Substitutions in a minibinder against an ImmA/IrrE family metallo-endopeptidase

The target is an ImmA/IrrE family metallo-endopeptidase from Candidatus Saccharibacteria, or possibly one domain of it.

Target sequence: MTKEDFKRIEQKASKVLSDNYIIEPFVNVFDIANGEGISIEYRKMPQGNTDVSGFFDSTTRTIYVNVDNSIARRTYTVAHELGHYFLEHKPDEYGLYRRNNSYDEIKEQKEKEADCFAANLLMPENMIRKELREYPFLKSSIQLLADRFGVSPSAMAYRLMNLRIIKR

Starting binder sequence: SSDEEENFEEYFEQFKGMDEEEILEVLKEYFGEEDGEEFFEDFVDAFGEDALEVIIEILVDIFS

Modelled complex:
């Protein structure tokens, strides 16, 4: 992803937050989906090598979420699928397999874009920096910061690395 | 040298000597078994063979 791609996706996530009047953690992605007329349904997924966390069905406007995942994982899954929705990704760009190299590269790019959107939606830089200014001890207590934003410790650690708040 | 640089180097040398299983156990102890395993798996997925070094740097930041 280019710098322009990161900025475009950050701005898109920021607009979604602004449109929903969200200025403080935690970001309730279930309310955001509901405001777009998108249903969220929980399903027990088959056991196997491919753990499916969820997917967005644009035909029924429904995000399906693996019920066996943690609340933090389900929250991230909804944010990720909202990324496909808000970034206007088409199902064949991240769903159907076509046998050529450009398909694999497009799918990888769209998944990276959806992850970038989810991170910016759930863990906005301005909200993180505000929390750390008000509560400096949270920088050394990633678990508490993650709880505040409703995300996993790994997601928060990865975010802080990308924001260069902790060393890489 | 500053106290921060000395503290960082001490933790880094401590964790650098650990293998994957030892680092996984540190993650489990700090975050709990489920979140610790998830942390490890997520960083392996993101960084491949570089994952251990990246995790060590994060642990040093947490403990320093």
């Amino acid at each position: 992803m280019t710098k322009e791609d990161f900025k475009r996706i950050e701005q898109k996530a920021s607009k979604v937050l602004s449109d929903n009047y969200i200025i403080e953690p935690f970001v309730n992605v279930f309310d955001i989906a509901n405001g777009e007329g998108i249903s969220i349904e929980y399903r027990k997924m088959p056991q196997g090598n491919t753990d499916v966390s969820g997917f967005f069905d644009s035909t029924t406007r429904t995000i399906y979420v693996n019920v066996d995942n943690s609340i933090a994982r389900r929250t991230y899954t909804v944010a990720h699928e909202l990324g496909h929705y808000f970034l206007e990704h088409k199902p064949d760009e991240y769903g159907l397999y076509r046998r050529n190299n450009s398909y694999d590269e497009i799918k990888e790019q769209k998944e990276k874009e959806a992850d970038c959107f989810a991170a910016n939606l759930l863990m906005p830089e301005n909200m993180i920096r505000k929390e750390l200014r008000e509560y400096p001890f949270l920088k050394s207590s990633i678990q508490l910061l993650a709880d505040r934003f409703g995300v996993s410790p790994s997601a928060m650690a990865y975010r802080l690395m990308n924001l260069r708040i902790i060393k890489r | 040298s500053s106290d921060e640089e000395e503290n960082f180097e001490e933790y880094f040398e401590q964790f650098k000597g650990m293998d994957e299983e030892e680092i996984l156990e540190v993650l489990k102890e700090y975050f709990g078994e489920e979140d610790g395993e998830e942390f490890f798996e997520d960083f392996v997925d993101a960084f491949g063979e570089d994952a251990l070094e990246v995790i060590i740097e994060i642990l040093v930041d947490i403990f320093s």

Every structure here, and every gain, loss or tie in binding, is computed rather than measured.

Problem. Glu57, on binder helix 4, only grazes the target's Arg168. Does arginine in its place improve complementarity at the interface?

Solution. Yes, predicted binding improves, and this variant becomes the incumbent, the design to beat. Arg57 packs against Arg168. The charges are alike, so the benefit may come from contact between the long side chains.

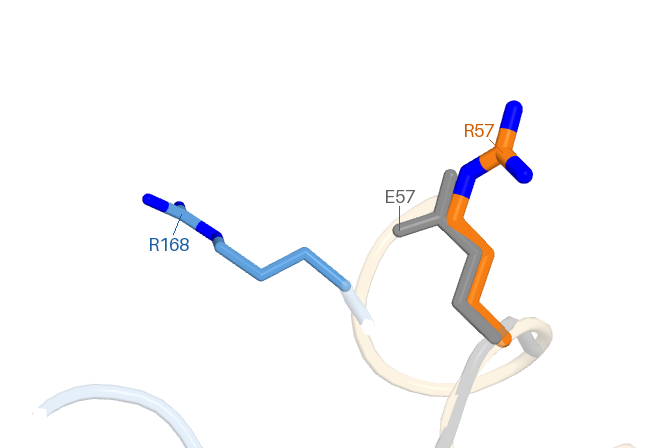
Arginine in place of Glu57 near the target's Arg168, with the old side chain gray, the new one orange and target residues blue. These views use one predicted model apiece and draw its polar contacts as dashes; the discussion ignores those that don't recur across predictions.

Problem. Phe39, on binder helix 3, rests on the target's Pro153, Ser154 and Ala157. How does serine in its place look for binding?

Solution. Very poor; predicted binding deteriorates sharply, and the incumbent stays. No reliable bound structure emerges. A small polar side chain probably cannot cover this largely nonpolar patch as the ring does.

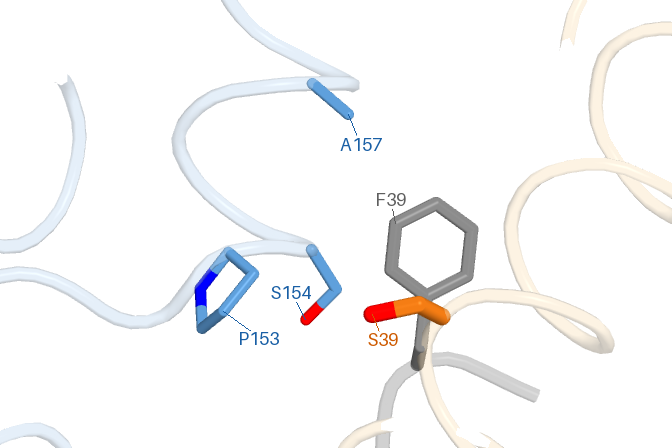
Serine in place of Phe39, with the target's Pro153, Ser154 and Ala157.

Problem. Asp42, on binder helix 3, forms a salt bridge with the target's Arg73, and both hydrogen-bonds to and packs against its Ser154. Does isoleucine in its place leave affinity intact?

Solution. No, predicted affinity drops steeply, and the substitution is discarded. The binder's placement becomes uncertain. Isoleucine can make neither polar interaction, and its branched shape may offer little in exchange.

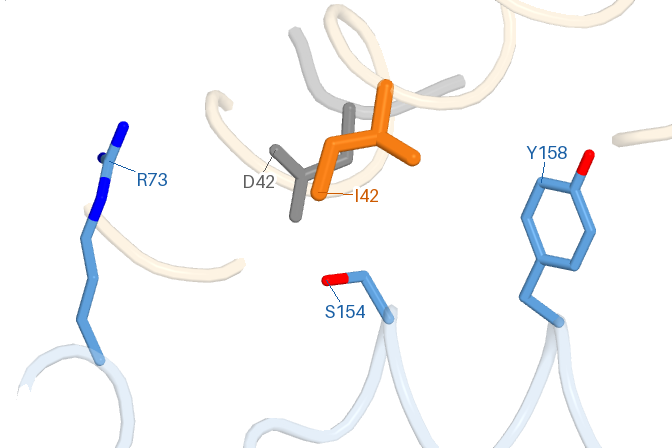
Isoleucine in place of Asp42, with the target's Arg73, Ser154 and Tyr158.

Problem. On binder helix 4, Ile58 packs against the target's Met161, and Asp61 brushes its Ile166. Does methionine in place of Ile58, together with tyrosine in place of Asp61, strengthen binding?

Solution. No, modelled binding gets weaker, and neither is kept. Without a dependable model of the complex, the contacts give no explanation, and either substitution could be responsible.

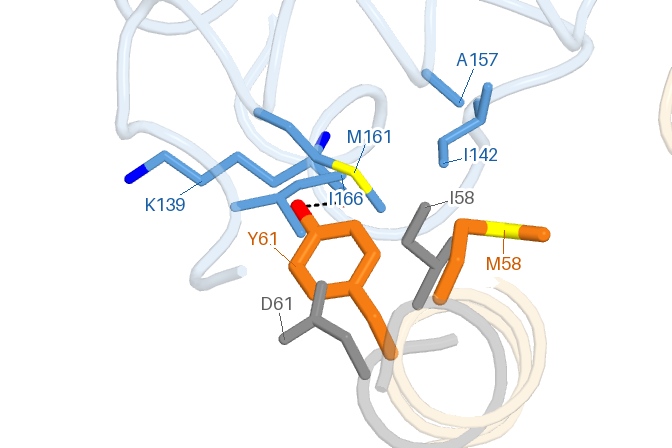
Methionine in place of Ile58 and tyrosine in place of Asp61, with the target's Lys139, Ile142, Ala157, Met161 and Ile166.

Problem. The binder's Arg57 lies against the target's Arg168. Is isoleucine in its place harmful or helpful?

Solution. Harmful, by prediction, so Arg57 remains. The variant finds no convincing position on the target. A purely nonpolar side chain may be a poor neighbor for the charged Arg168.

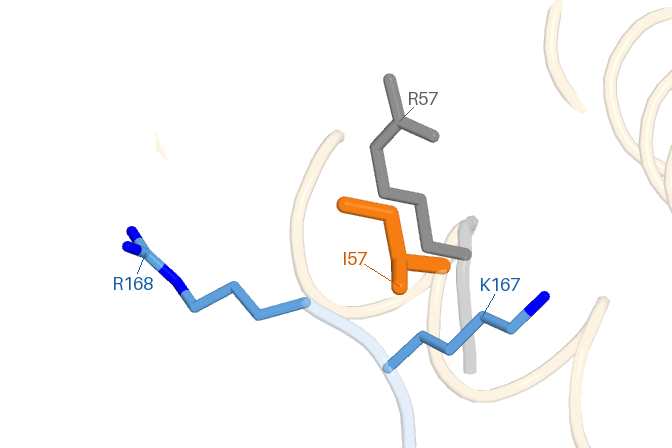
Isoleucine in place of Arg57, with the target's Lys167 and Arg168.

Problem. The binder's Asp42 engages the target's Arg73 and Ser154. Does tyrosine in its place improve complementarity?

Solution. No, computed binding is about unchanged, and the incumbent keeps Asp42. Tyr42 packs against the target's Ser154, Ala155 and Tyr158, while the binder's Glu38 trades its salt bridge with Arg73 for a hydrogen bond to Ser154. The broad ring seems to repay the lost charge pairing in a way isoleucine cannot.

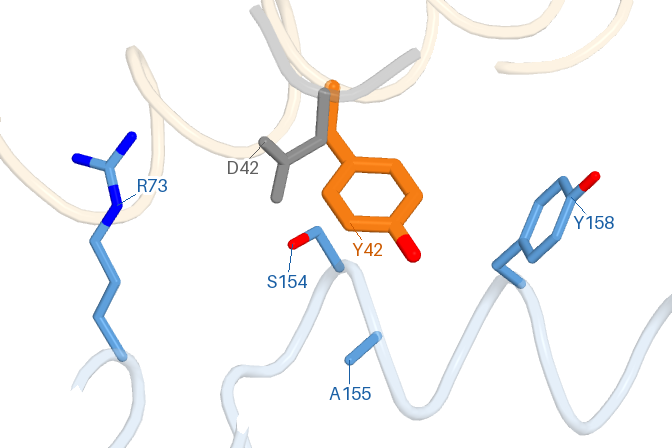
Tyrosine in place of Asp42, with the target's Arg73, Ser154, Ala155 and Tyr158.

Problem. On binder helix 3, Glu34 has no lasting target contact, while Phe39 covers the target's Pro153, Ser154 and Ala157. How does aspartate in place of Glu34, with alanine in place of Phe39, look for binding?

Solution. Very poor; predicted binding falls a long way, and both are dropped. The complex cannot be modelled with confidence. Loss of the ring is the likelier cause, given the serine result, although this pair does not isolate it.

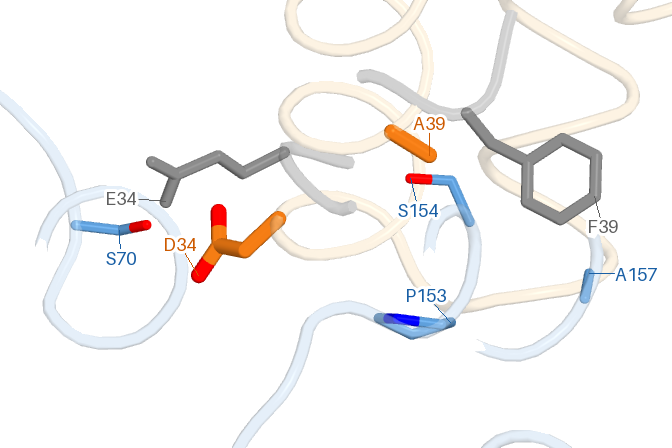
Alanine in place of Phe39 and aspartate in place of Glu34, with the target's Ser70, Pro153, Ser154 and Ala157.

Problem. The binder's Arg57 packs against the target's Arg168, and its Asp61 just reaches the target's Ile166. Does aspartate in place of Arg57, with tyrosine in place of Asp61, leave affinity intact?

Solution. Predicted affinity actually increases, and both enter the incumbent. Asp57 forms a salt bridge with Arg168. Tyr61 hydrogen-bonds to the backbone of the target's Lys139 and packs against Lys139, Ile142 and Ile166. The binder's Phe31 also gains contact with the target's Gln143, and Ile58 with Ala157. Opposite charges and a ring on nonpolar surface could both help. Tyr61 fared worse alongside Met58 and Arg57, so its neighbors seem to matter.

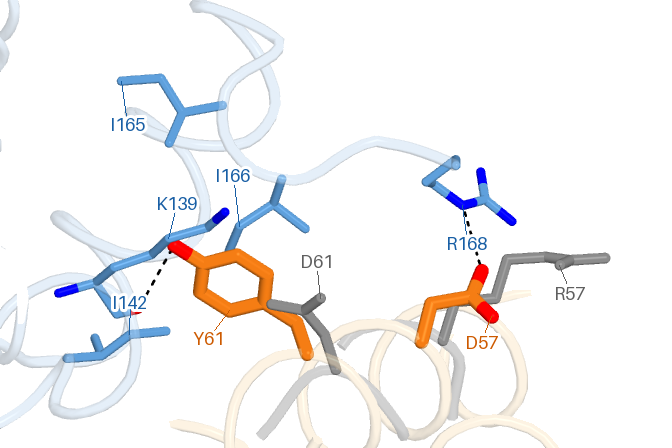
Tyrosine in place of Asp61 and aspartate in place of Arg57, with the target's Lys139, Ile142, Ile165, Ile166 and Arg168.

Problem. Glu25, on binder helix 2, makes no steady target contact, and Val54, on helix 4, touches the target's Met161. Does glutamine in place of Glu25, with alanine in place of Val54, strengthen binding?

Solution. Yes, the pair strengthens modelled binding and is carried forward. Gln25 makes no steady contact either, and Ala54 still touches Met161. The binder's Phe43 shifts from the target's Tyr158 to Met161, Phe47 gains contact with Met161, and Ala46 meets Tyr158. The smaller alanine may let helix 3 settle differently, but the credit cannot be divided.

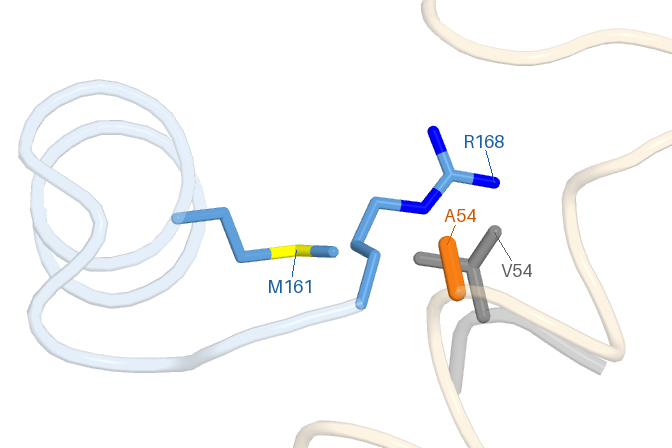
Alanine in place of Val54, with the target's Met161 and Arg168.

Problem. Phe31, on binder helix 2, packs against the target's Gln143 and Pro153, while Asp50, on helix 4, has no regular target partner. Is tyrosine in place of Phe31, with phenylalanine in place of Asp50, harmful or helpful?

Solution. Very harmful, according to the prediction, and the incumbent stands. Tyr31 keeps the same partners and Phe50 finds none, so the contacts do not explain the loss.

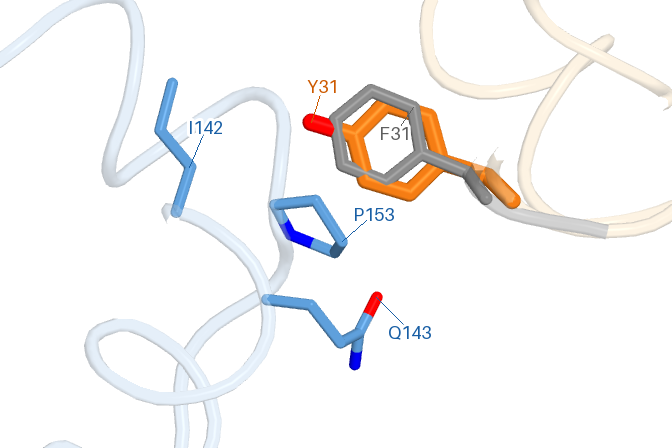
Tyrosine in place of Phe31, with the target's Ile142, Gln143 and Pro153.

Problem. The binder's Asp57 forms a salt bridge with the target's Arg168. Does serine in its place improve complementarity?

Solution. No, predicted binding is essentially unchanged, and Asp57 stays. Ser57 only skims the target's Met161, Ile166, Lys167 and Arg168. However, the binder's Asp50 now pairs with Arg168, and Phe43 regains the target's Tyr158, which may compensate.

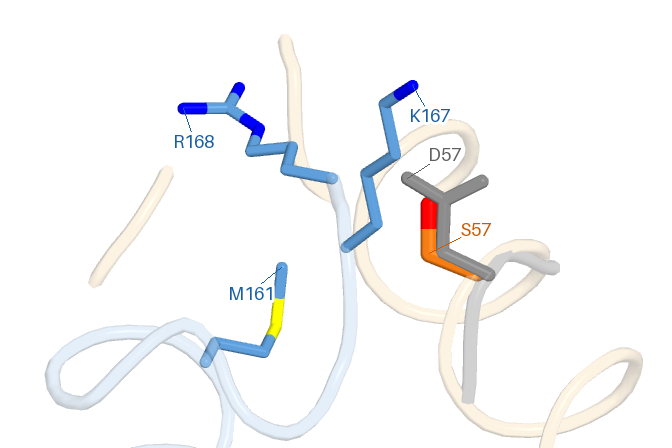
Serine in place of Asp57, with the target's Met161, Lys167 and Arg168.

Problem. Glu38, on binder helix 3, forms a salt bridge with the target's Arg73. How does glutamine in its place look for binding?

Solution. Poor; computed binding deteriorates, so Glu38 is retained. Gln38 holds no steady contact with the target. The two side chains are similar in size, which points to the negative charge as the useful feature.

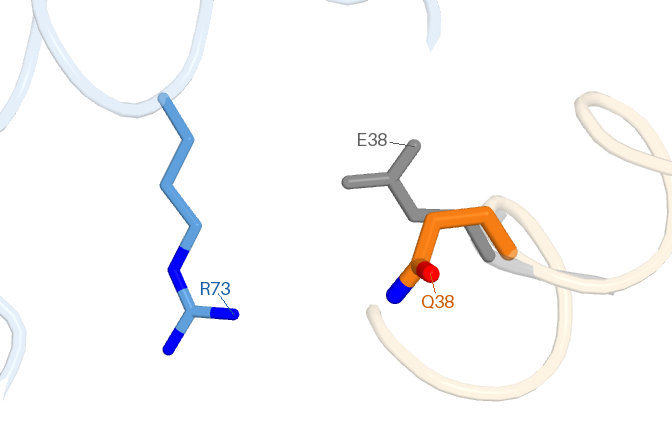
Glutamine in place of Glu38, with the target's Arg73.

Problem. On binder helix 3, Phe39 covers the target's Pro153, Ser154 and Ala157, Phe43 contacts Ser154, Ala157 and Met161, and Ala46 touches Tyr158. Do tyrosines in place of Phe39 and Phe43, with isoleucine in place of Ala46, leave affinity intact?

Solution. No, predicted affinity drops greatly, and the variant is set aside. No trustworthy binding arrangement appears. The added hydroxyls may be hard to bury against this surface, though the three substitutions are not separated here.

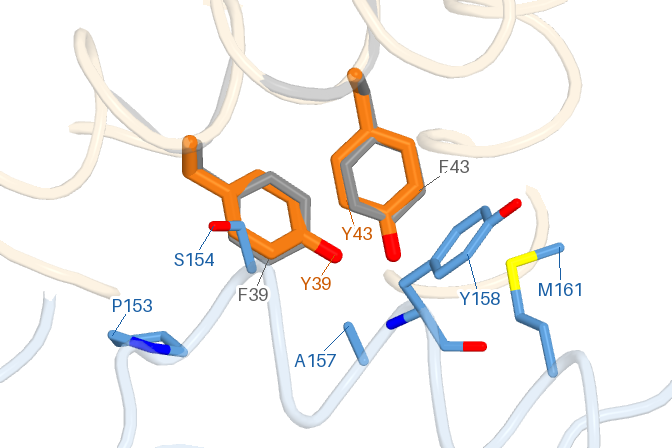
Tyrosines in place of Phe43 and Phe39, laid onto the earlier design's pose, with the target's Pro153, Ser154, Ala157, Tyr158 and Met161.

Problem. The binder's Ala46 touches the target's Tyr158. Does isoleucine in its place, on its own, strengthen binding?

Solution. Yes, it strengthens predicted binding and joins the incumbent. Ile46 packs against the same tyrosine, presumably covering more of its ring. This suggests that one or both new tyrosines caused the previous variant's loss.

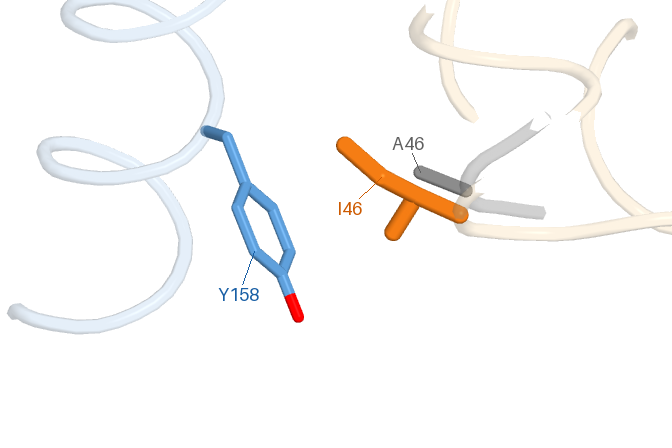
Isoleucine in place of Ala46, with the target's Tyr158.

Problem. Glu6 and Phe8, on binder helix 1, have no steady target contacts, while Ile58 packs against the target's Ala157, Met161 and Ile166. Is the combination of arginine in place of Glu6, glutamine in place of Phe8 and valine in place of Ile58 harmful or helpful?

Solution. Helpful, by computation, and all three are kept. Arg6 and Gln8 make no steady contacts either. Val58 retains Ala157 and Ile166 but leaves Met161. The shorter side chain may fit more easily, but the contacts show no clear cause, and the helix 1 substitutions could contribute.

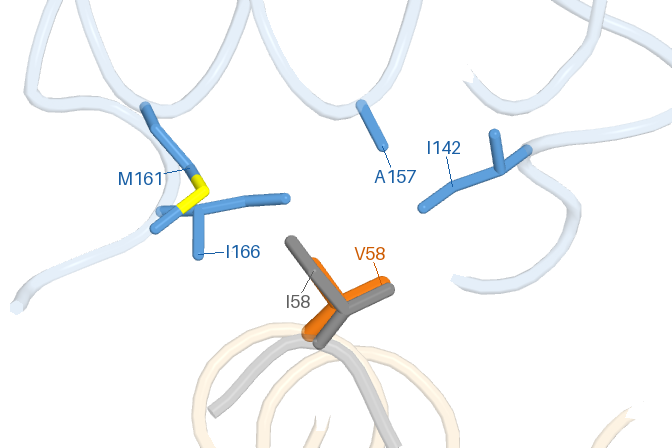
Valine in place of Ile58, with the target's Ile142, Ala157, Met161 and Ile166.

Problem. The binder's Phe39 sits on the target's Pro153, Ser154 and Ala157. Its Tyr61 hydrogen-bonds to the backbone of the target's Lys139 and packs against Lys139, Ile142, Ile165 and Ile166. Does leucine in place of Phe39, with lysine in place of Tyr61, improve complementarity?

Solution. No, predicted binding worsens greatly, and the incumbent holds. The bound position is left in doubt. Leucine may not match the ring's shape, and lysine brings positive charge near the target's Lys139; either could be costly.

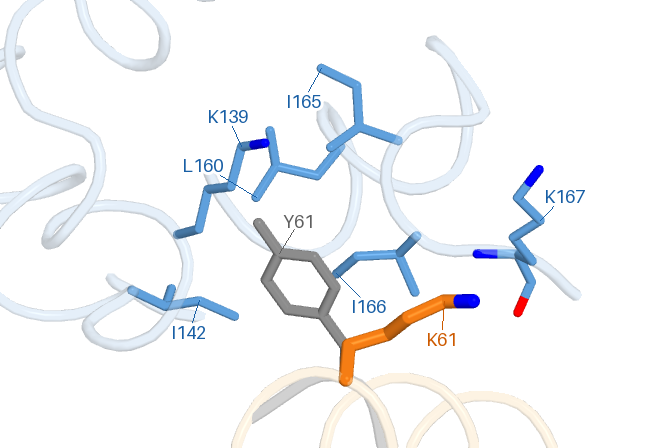
Lysine in place of Tyr61, laid onto the earlier design's pose, with the target's Lys139, Ile142, Leu160, Ile165, Ile166 and Lys167.

Problem. The binder's Phe31 packs against the target's Pro153. How does glutamine in its place look for binding?

Solution. Very poor; modelled binding deteriorates badly, so Phe31 remains. No credible complex results. Aromatic rings pack well against proline, and a flexible polar side chain is probably a weak replacement.

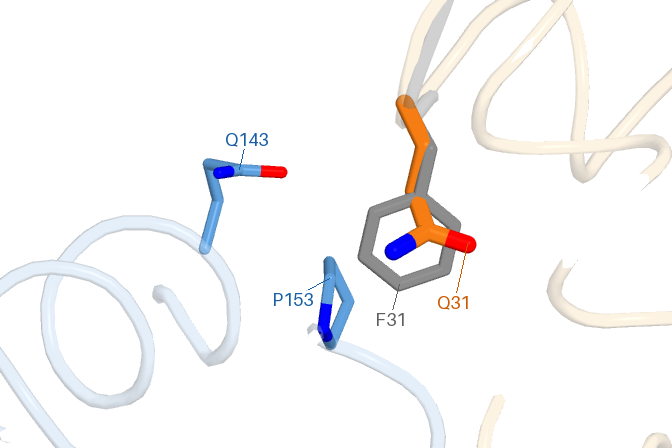
Glutamine in place of Phe31, laid onto the earlier design's pose, with the target's Gln143 and Pro153.

The best design overall is the last incumbent, which differs from the start by Arg6, Gln8, Gln25, Ile46, Ala54, Asp57, Val58 and Tyr61. It is predicted to bind far better than the starting design, with a confidently modelled interface.

Final binder sequence: SSDEERNQEEYFEQFKGMDEEEILQVLKEYFGEEDGEEFFEDFVDIFGEDALEAIIDVLVYIFS

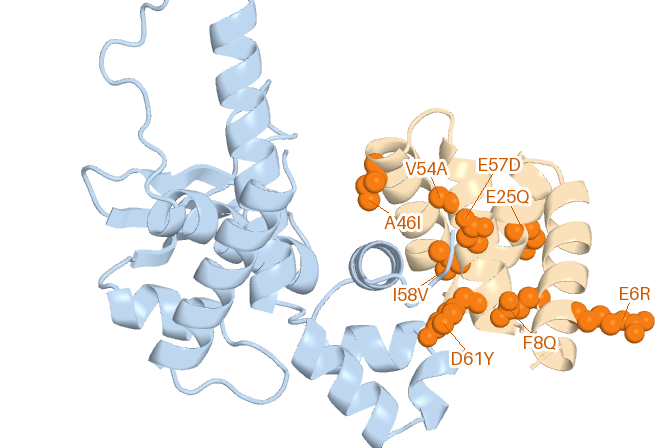
The whole final complex, with the target pale blue, the binder pale orange and side chains that differ from the start as orange spheres.

Against this target, the predictions favor a nonpolar core with polar partners around it. The binder's Phe31 and Phe39 cover the target's Pro153, with Phe39 extending over Ser154 and Ala157. Phe43 and Phe47 meet the target's Met161, and Ile46, preferred to alanine, joins Phe47 on its Tyr158. On helix 4, the compact Ala54 and Val58 and the aromatic Tyr61 are favored, though each arrived with other substitutions. Tyr61 and Ile62 lie against the target's Ile142, Val58 and Tyr61 against its Ile166, and the binder's Tyr61 and Tyr30 hydrogen-bond to the target backbone at Lys139 and Ser140, respectively.

Near the target's Arg73, the predictions favor a negative charge at binder position 38, and aspartate or tyrosine at 42. Position 57, beside the target's Arg168, accepts several charged or polar residues. They disfavor isoleucine at 42 or 57, removing the charge at 38, and replacing the core phenylalanines: every variant that alters Phe31, Phe39 or Phe43, alone or in combination, is predicted to bind far worse.